The target was ribosyldihydronicotinamide dehydrogenase [quinone].

Target sequence: MPGKNVLIVYAHQEPKSMNGSLKNIAVDVLQKQGCSIIISDLYSMNFNAAATRNDITGELCNPQHFRYGAETMEAFKKGVLCEDILKEQEKVKVADLIIFQFPLYWYSFPAIMKGWIDRVFVQGFAFDFPGCYDTGLLKDKLALLSFTTGGTEEMFSKDGMRGDIRMA

Starting binder sequence: MMSREEILADFDRVYEKYKDVFDSGEPVYVALVPVAPVLEGLAELLRQNGVRRVVRREFPEALLDAVERARR

Predicted starting complex, target first:
Amino acid sequence: MPGKNVLIVYAHQEPKSMNGSLKNIAVDVLQKQGCSIIISDLYSMNFNAAATRNDITGELCNPQHFRYGAETMEAFKKGVLCEDILKEQEKVKVADLIIFQFPLYWYSFPAIMKGWIDRVFVQGFAFDFPGCYDTGLLKDKLALLSFTTGGTEEMFSKDGMRGDIRMA
Amino acid sequence: MMSREEILADFDRVYEKYKDVFDSGEPVYVALVPVAPVLEGLAELLRQNGVRRVVRREFPEALLDAVERARR
Repeated sequence: MPGKNVLIVYAHQEPKSMNGSLKNIAVDVLQKQGCSIIISDLYSMNFNAAATRNDITGELCNPQHFRYGAETMEAFKKGVLCEDILKEQEKVKVADLIIFQFPLYWYSFPAIMKGWIDRVFVQGFAFDFPGCYDTGLLKDKLALLSFTTGGTEEMFSKDGMRGDIRMA
Repeated sequence: MMSREEILADFDRVYEKYKDVFDSGEPVYVALVPVAPVLEGLAELLRQNGVRRVVRREFPEALLDAVERARR
């Protein structure tokens, strides 16, 4: 039986960091399992994290009032999203598992990874209406969130997340 | 292609290469979640699906478990 396809979306500036080491462990372990691995090393790629009108390579549907969600949905349907987004979407499409490898910044994804999510997971590709997540390409896909929190302080307990995320 | 137990034994054997990852004291956490709800915000996603700290071979175990569960 063919091995699974794994996409690692990785966000750390330092290759020798804990996150860099965790990414390397994942590659080593999963290759030995027989997986095919693609890595989006966001900082090394200088991945553009800003969702702007330049994400669409053609004419806008409404240039008088730009609505990113609507314009990118139409661009996805027409195949005119900018090339870096299209390349990431193809990696997602073929993946059986997505691993997000990152340091926790302000109880959330780092900005560069959030930007990847914003620009890659467009309506029509990642979700659609009606049914939202039940109708997108991603509806049956799993993600492994793998992250570090810095320091030695326990952040989570058996009863869930300690403290309000807004207190960060 | 190596078996699960061979992979974990190999990881234990070469652990020195990765010693600083798990001996530094910096916590490492994993959560296996549906991809689509990633759009909902990280904190709520972790509450809904569970998150755990992992050490040593628990990390490669989580990777292998995730790969097995990703298959339909």

Every structure, gain, loss and neutral effect described here was estimated by computation rather than measured.

## Round 1: E26D, P37A

Once E26D and P37A were introduced, the predicted interaction weakened sharply. In the binder's loops, E26 had hydrogen-bonded to target T148 and G150, and P37 had rested on target Y133. The variant could not be placed reliably, so its contacts offered no explanation. The starting design remained the current lead.

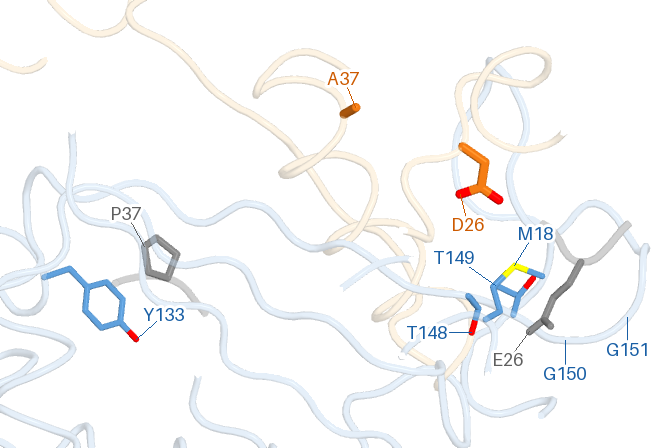
E26D and P37A overlaid on the earlier pose near target T148, G150 and Y133, with old side chains gray, new ones orange and target residues blue. Dashes in these pictures mark polar contacts in a single prediction; the discussion ignores those that don't recur across predictions.

## Round 2: L32A, F59H, R69K, A70F

Our calculations indicated that L32A, F59H, R69K and A70F strongly disfavored complex formation. Binder L32 had lain against target L142 and L144, and binder F59 against target L22 and I25. No dependable pose emerged, but shrinking one hydrophobic side chain and making another polar may have undermined both patches.

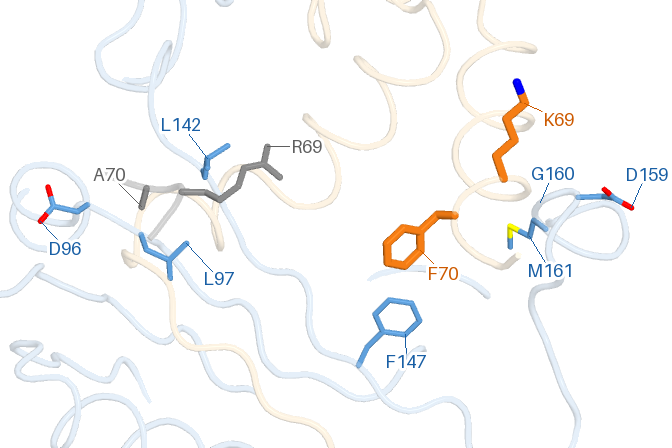
A70F and R69K overlaid on the earlier pose, with target D96, L97 and L142.

## Round 3: G50P, F59Y

For G50P with F59Y, the computed verdict was strongly stabilizing, and the variant became the current lead. In the binder's third helix, Y59 kept the packing against target L22 and I25 and added a hydrogen bond to the L22 backbone. Binder P50 made no lasting contact but may have stiffened its loop, so neither swap could take sole credit.

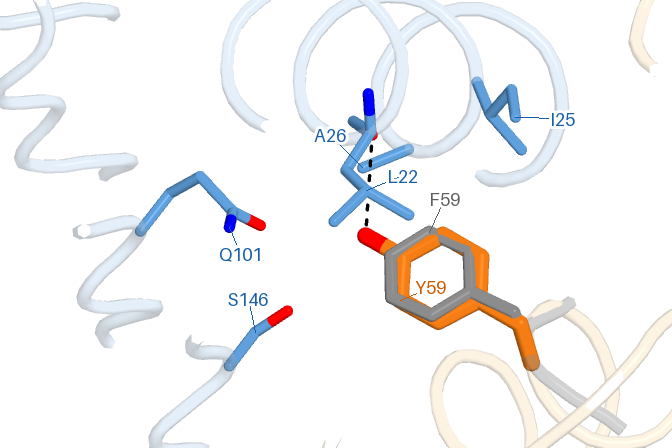
F59Y beside target L22, I25 and A26.

## Round 4: L32V, V33Y, L42T, R72Y

Applied to the current lead, L32V, V33Y, L42T and R72Y were predicted to be detrimental to binding. On the binder's strand, V32 no longer reached target L142, and Y33 lost its packing against target A143. In the second helix, T42 lost target F102. Thinner hydrophobic coverage was a plausible cause.

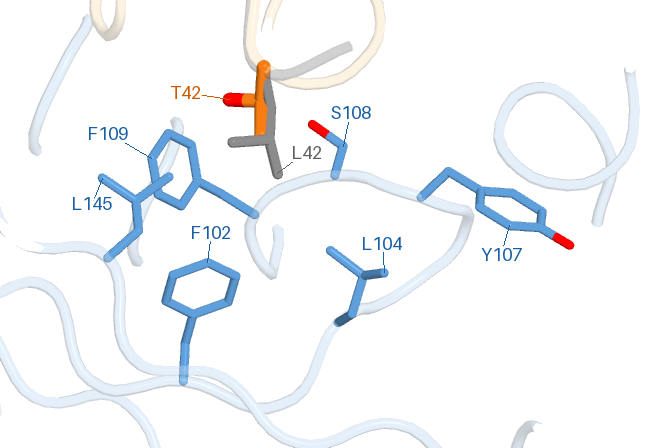
L42T near target F102, S108 and F109.

## Round 5: E40N, L45Y, R47Y, R71Y

Binding computed for E40N, L45Y, R47Y and R71Y was essentially unaltered, and the swaps were not kept. Binder Y45 lost target L145, and N40 only grazed target Y133. R47Y, however, removed a positive charge near target R166, and binder Y71 settled against target K4. Gains and losses may have cancelled.

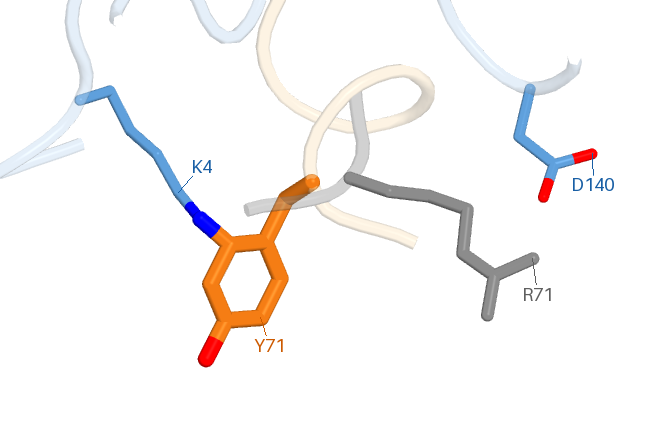
R71Y with target K4 and D140.

## Round 6: P27K, E40D

With P27K and E40D in place, the modelled interaction strengthened, and both were carried forward. Binder K27 formed a backbone hydrogen bond with target T149, extending the strand pairing, perhaps because lysine has the backbone NH that proline lacks. The shorter D40 added a hydrogen bond to target Y133. Either could have supplied the gain.

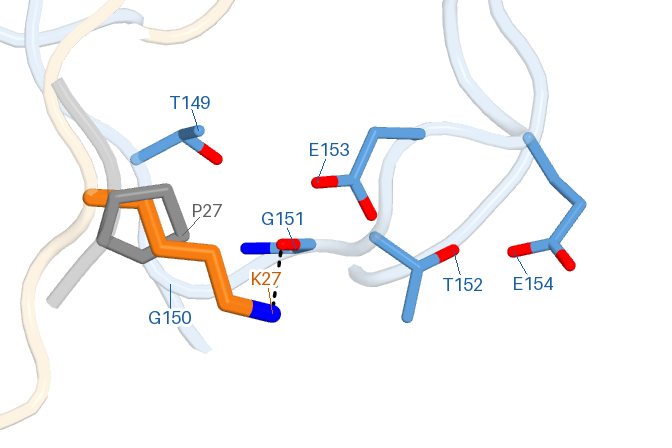
P27K alongside target T149, G151 and T152.

## Round 7: M1G, V33P

Our calculations found M1G and V33P neutral toward complex formation, leaving the current lead unchanged. Binder G1 gave up most of the contact with target Q33 and G34. P33 retained the packing against target A143 and L145 and a backbone hydrogen bond to A143, which a proline can still accept through its carbonyl.

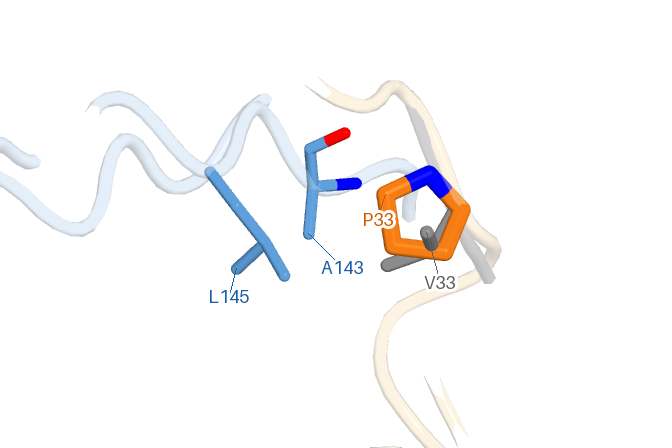
V33P against target A143 and L145.

## Round 8: Y29R, D40E

The predicted verdict on Y29R with D40E was destabilizing. Binder R29 kept its strand pairing and hydrogen-bonded to target T149, but lost the ring's contact with target F156. E40 forfeited the hydrogen bond to target Y133. This fitted a preference for aspartate at binder position 40, although the missing aromatic ring could equally have been responsible.

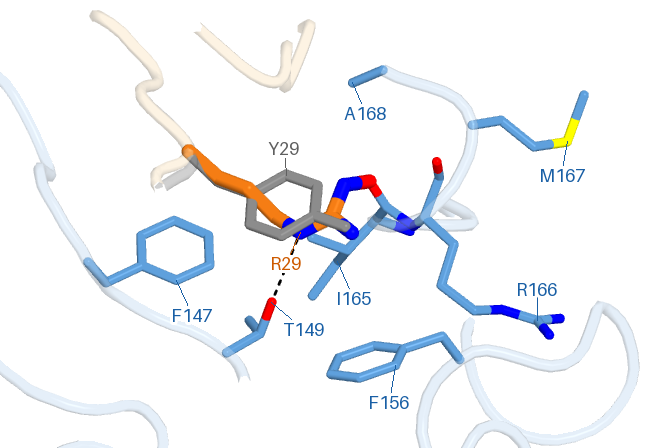
Y29R among target F147, T149 and F156.

## Round 9: V28I, L39P, A43E, N49Y

Applied together, V28I, L39P, A43E and N49Y were predicted to benefit binding, and all four entered the current lead. Binder P39 exchanged target F127 and Y133 for I117 while keeping F121, and neighboring binder V38 gained target F100 and F121. Proline may have shaped the loop to fit this hydrophobic patch. Its share remained uncertain, although the other three swaps left their own contacts unchanged.

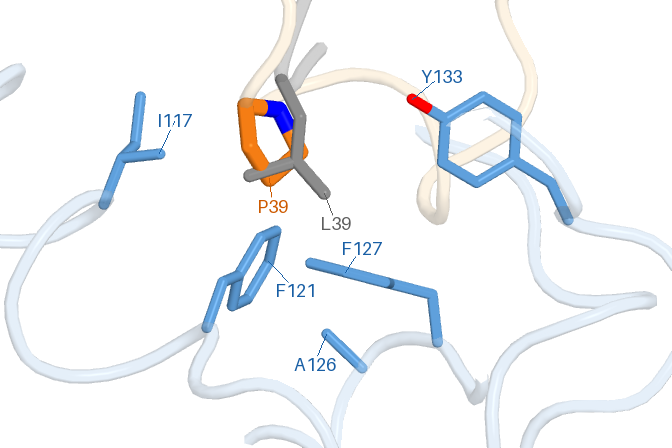
L39P near target I117, F121, F127 and Y133.

## Round 10: K27L, A36F, D40I, P50E

For K27L, A36F, D40I and P50E, the computation gave weaker binding. Binder L27 preserved the backbone bond to target T149. However, I40 lost both the hydrogen bond and the packing with target Y133, and binder F36 moved from that tyrosine to target A126 and F127. A looser hold on Y133 probably contributed.

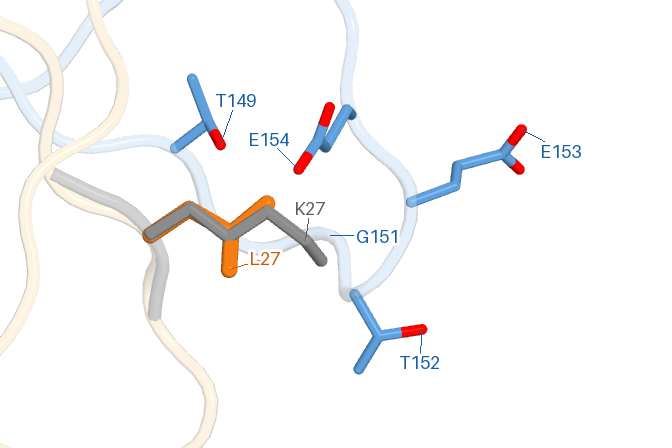
K27L beside target T149, G151 and T152.

## Round 11: V30F, P37I, L42W, V67Q

Once V30F, P37I, L42W and V67Q were introduced, the predicted interaction weakened greatly. Binder W42 reached additional target residues, L104 and Y107, yet binder I37, P39 and L45 lost target Y133, I117 and L145, respectively. The added bulk may have displaced neighboring parts of the interface, outweighing the new contacts.

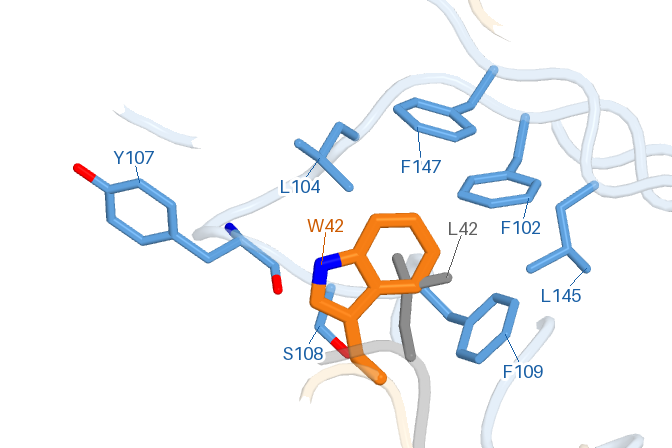
L42W among target F102, L104, Y107 and F109.

## Round 12: F22V, L46K

Our calculations indicated that F22V and L46K heavily disfavored complex formation. In the binder's first helix, the smaller V22 no longer reached target I25. In the second, K46 abandoned target F147 and F156, which leucine had covered. Both swaps removed hydrophobic packing, and a charged side chain was probably ill suited to those rings.

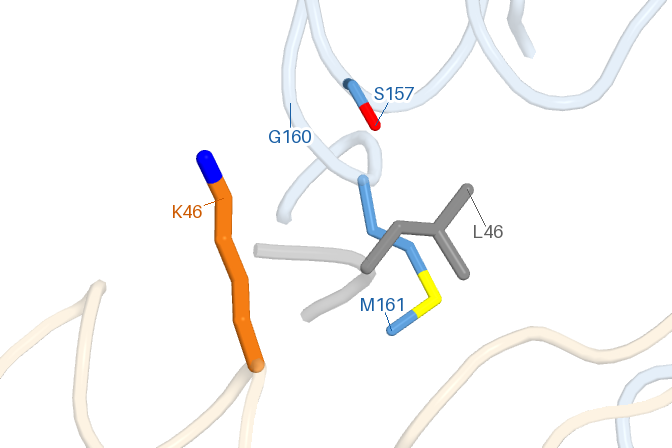
L46K with target S157, G160 and M161, the old binder overlaid on the new pose.

## Round 13: A31L, V35A, P37A, Y59W

For A31L, V35A, P37A and Y59W, the computed verdict was neutral, and the current lead stood. Binder A35 lost target I98, F121 and A143, while W59 gained target A26 and hydrogen-bonded to S146 instead of L22, possibly compensating. Binder A37 still touched target Y133. That tolerance cast suspicion on E26D in round 1, though the backgrounds differed.

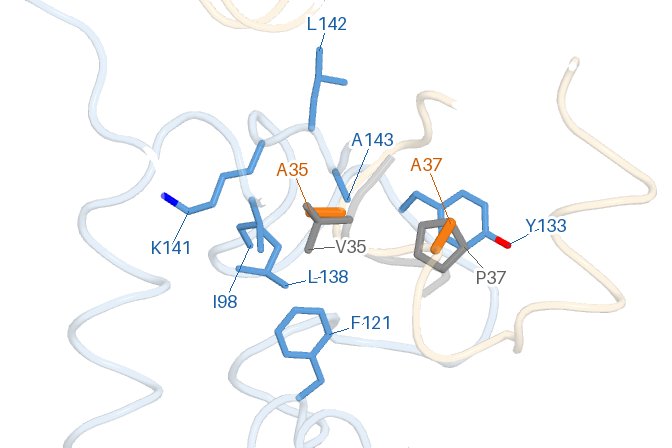
V35A and P37A near target I98, F121, Y133 and K141.

## Round 14: P39M, R72Q

Applied to the current lead, P39M and R72Q were predicted to be neutral for binding and were not retained. Binder M39 left target I117 but spread across F121, A126, F127 and Y133. Binder Q72 lost a salt bridge to target D96, perhaps offset by a new one between binder E43 and target R162.

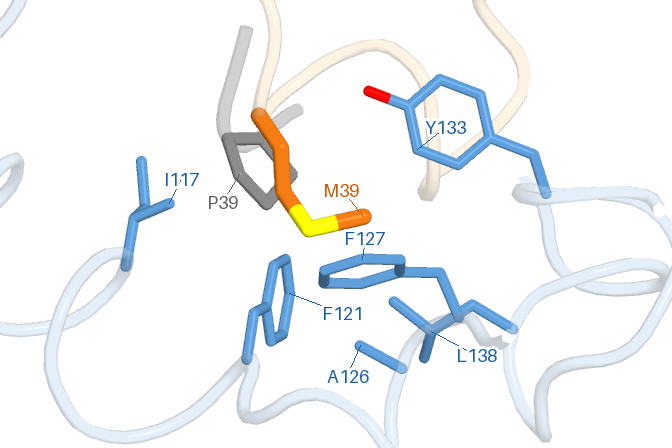
P39M with target F121, A126, F127 and Y133.

## Round 15: M1G, A31L, P37A, P50D

Binding computed for M1G, A31L, P37A and P50D was about the same, so the current lead stayed. Binder L31 kept its backbone pairing with target L145, A37 still met target Y133, and D50 remained off the interface. These positions appeared permissive, which hinted that F59Y had mattered more than G50P in round 3.

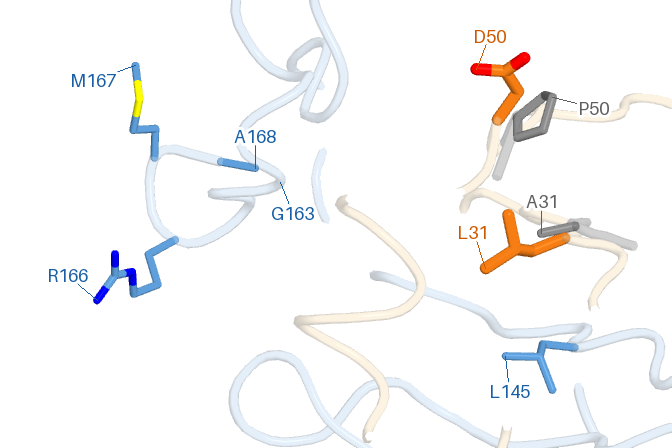
A31L and P50D with target L145, G163 and R166.

## Round 16: L64E, R71F

The predicted verdict on L64E with R71F was destabilizing. Binder E64 traded packing against target V29 and Q33 for a hydrogen bond to Q33, and the binder's N-terminus lost contacts nearby. Binder F71 gained packing around target K4 and L97 but surrendered a salt bridge to D140. Since an aromatic residue had been tolerated there in round 5, L64E was the likelier cause, though it was never tested alone.

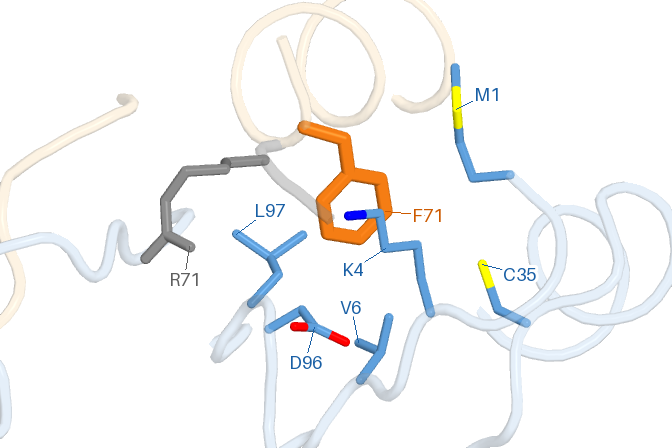
R71F near target K4, D96 and L97, the old binder overlaid on the new pose.

## What the predictions favored

The best design came from round 9 and was predicted to bind far better than the start. It carried P27K, V28I, L39P, E40D, A43E, N49Y, G50P and F59Y.

Final binder sequence: MMSREEILADFDRVYEKYKDVFDSGEKIYVALVPVAPVPDGLEELLRQYPVRRVVRREYPEALLDAVERARR

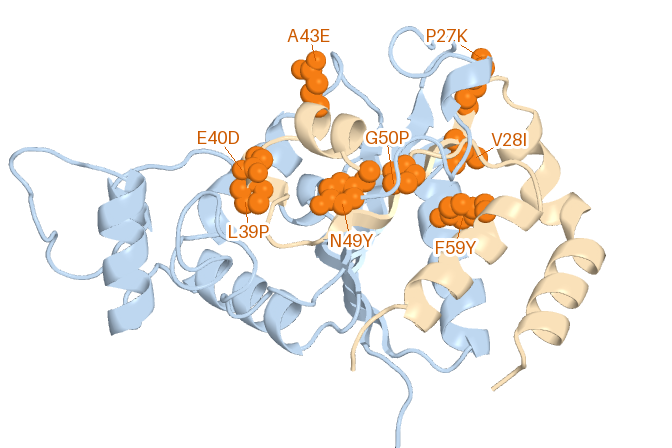
The final complex, with the target pale blue, the binder pale orange and changed side chains as orange spheres.

The predictions favored a binder strand whose backbone, at positions 27, 29, 31 and 33, paired with target T149, F147, L145 and A143. The preferred strand had no proline at 27 and kept an aromatic ring at 29. In the following loop, nonpolar V38 and P39 covered target I117 and F121, while aspartate at 40 hydrogen-bonded to target Y133.

In the binder's helices, the predictions favored leucines at 42 and 46 against target phenylalanines. They also favored F22, L64 and a large hydrogen-bonding aromatic at 59 against the target helix spanning L22 to Q33. Binder positions 1, 31 and 50 tolerated change.

Because swaps always came in groups, the cautions remained inferences. The predictions argued against shrinking binder residues 22 or 32, making 42 much smaller or larger, placing charges at 29, 46 or 64, and giving up the hydrogen bond to target Y133.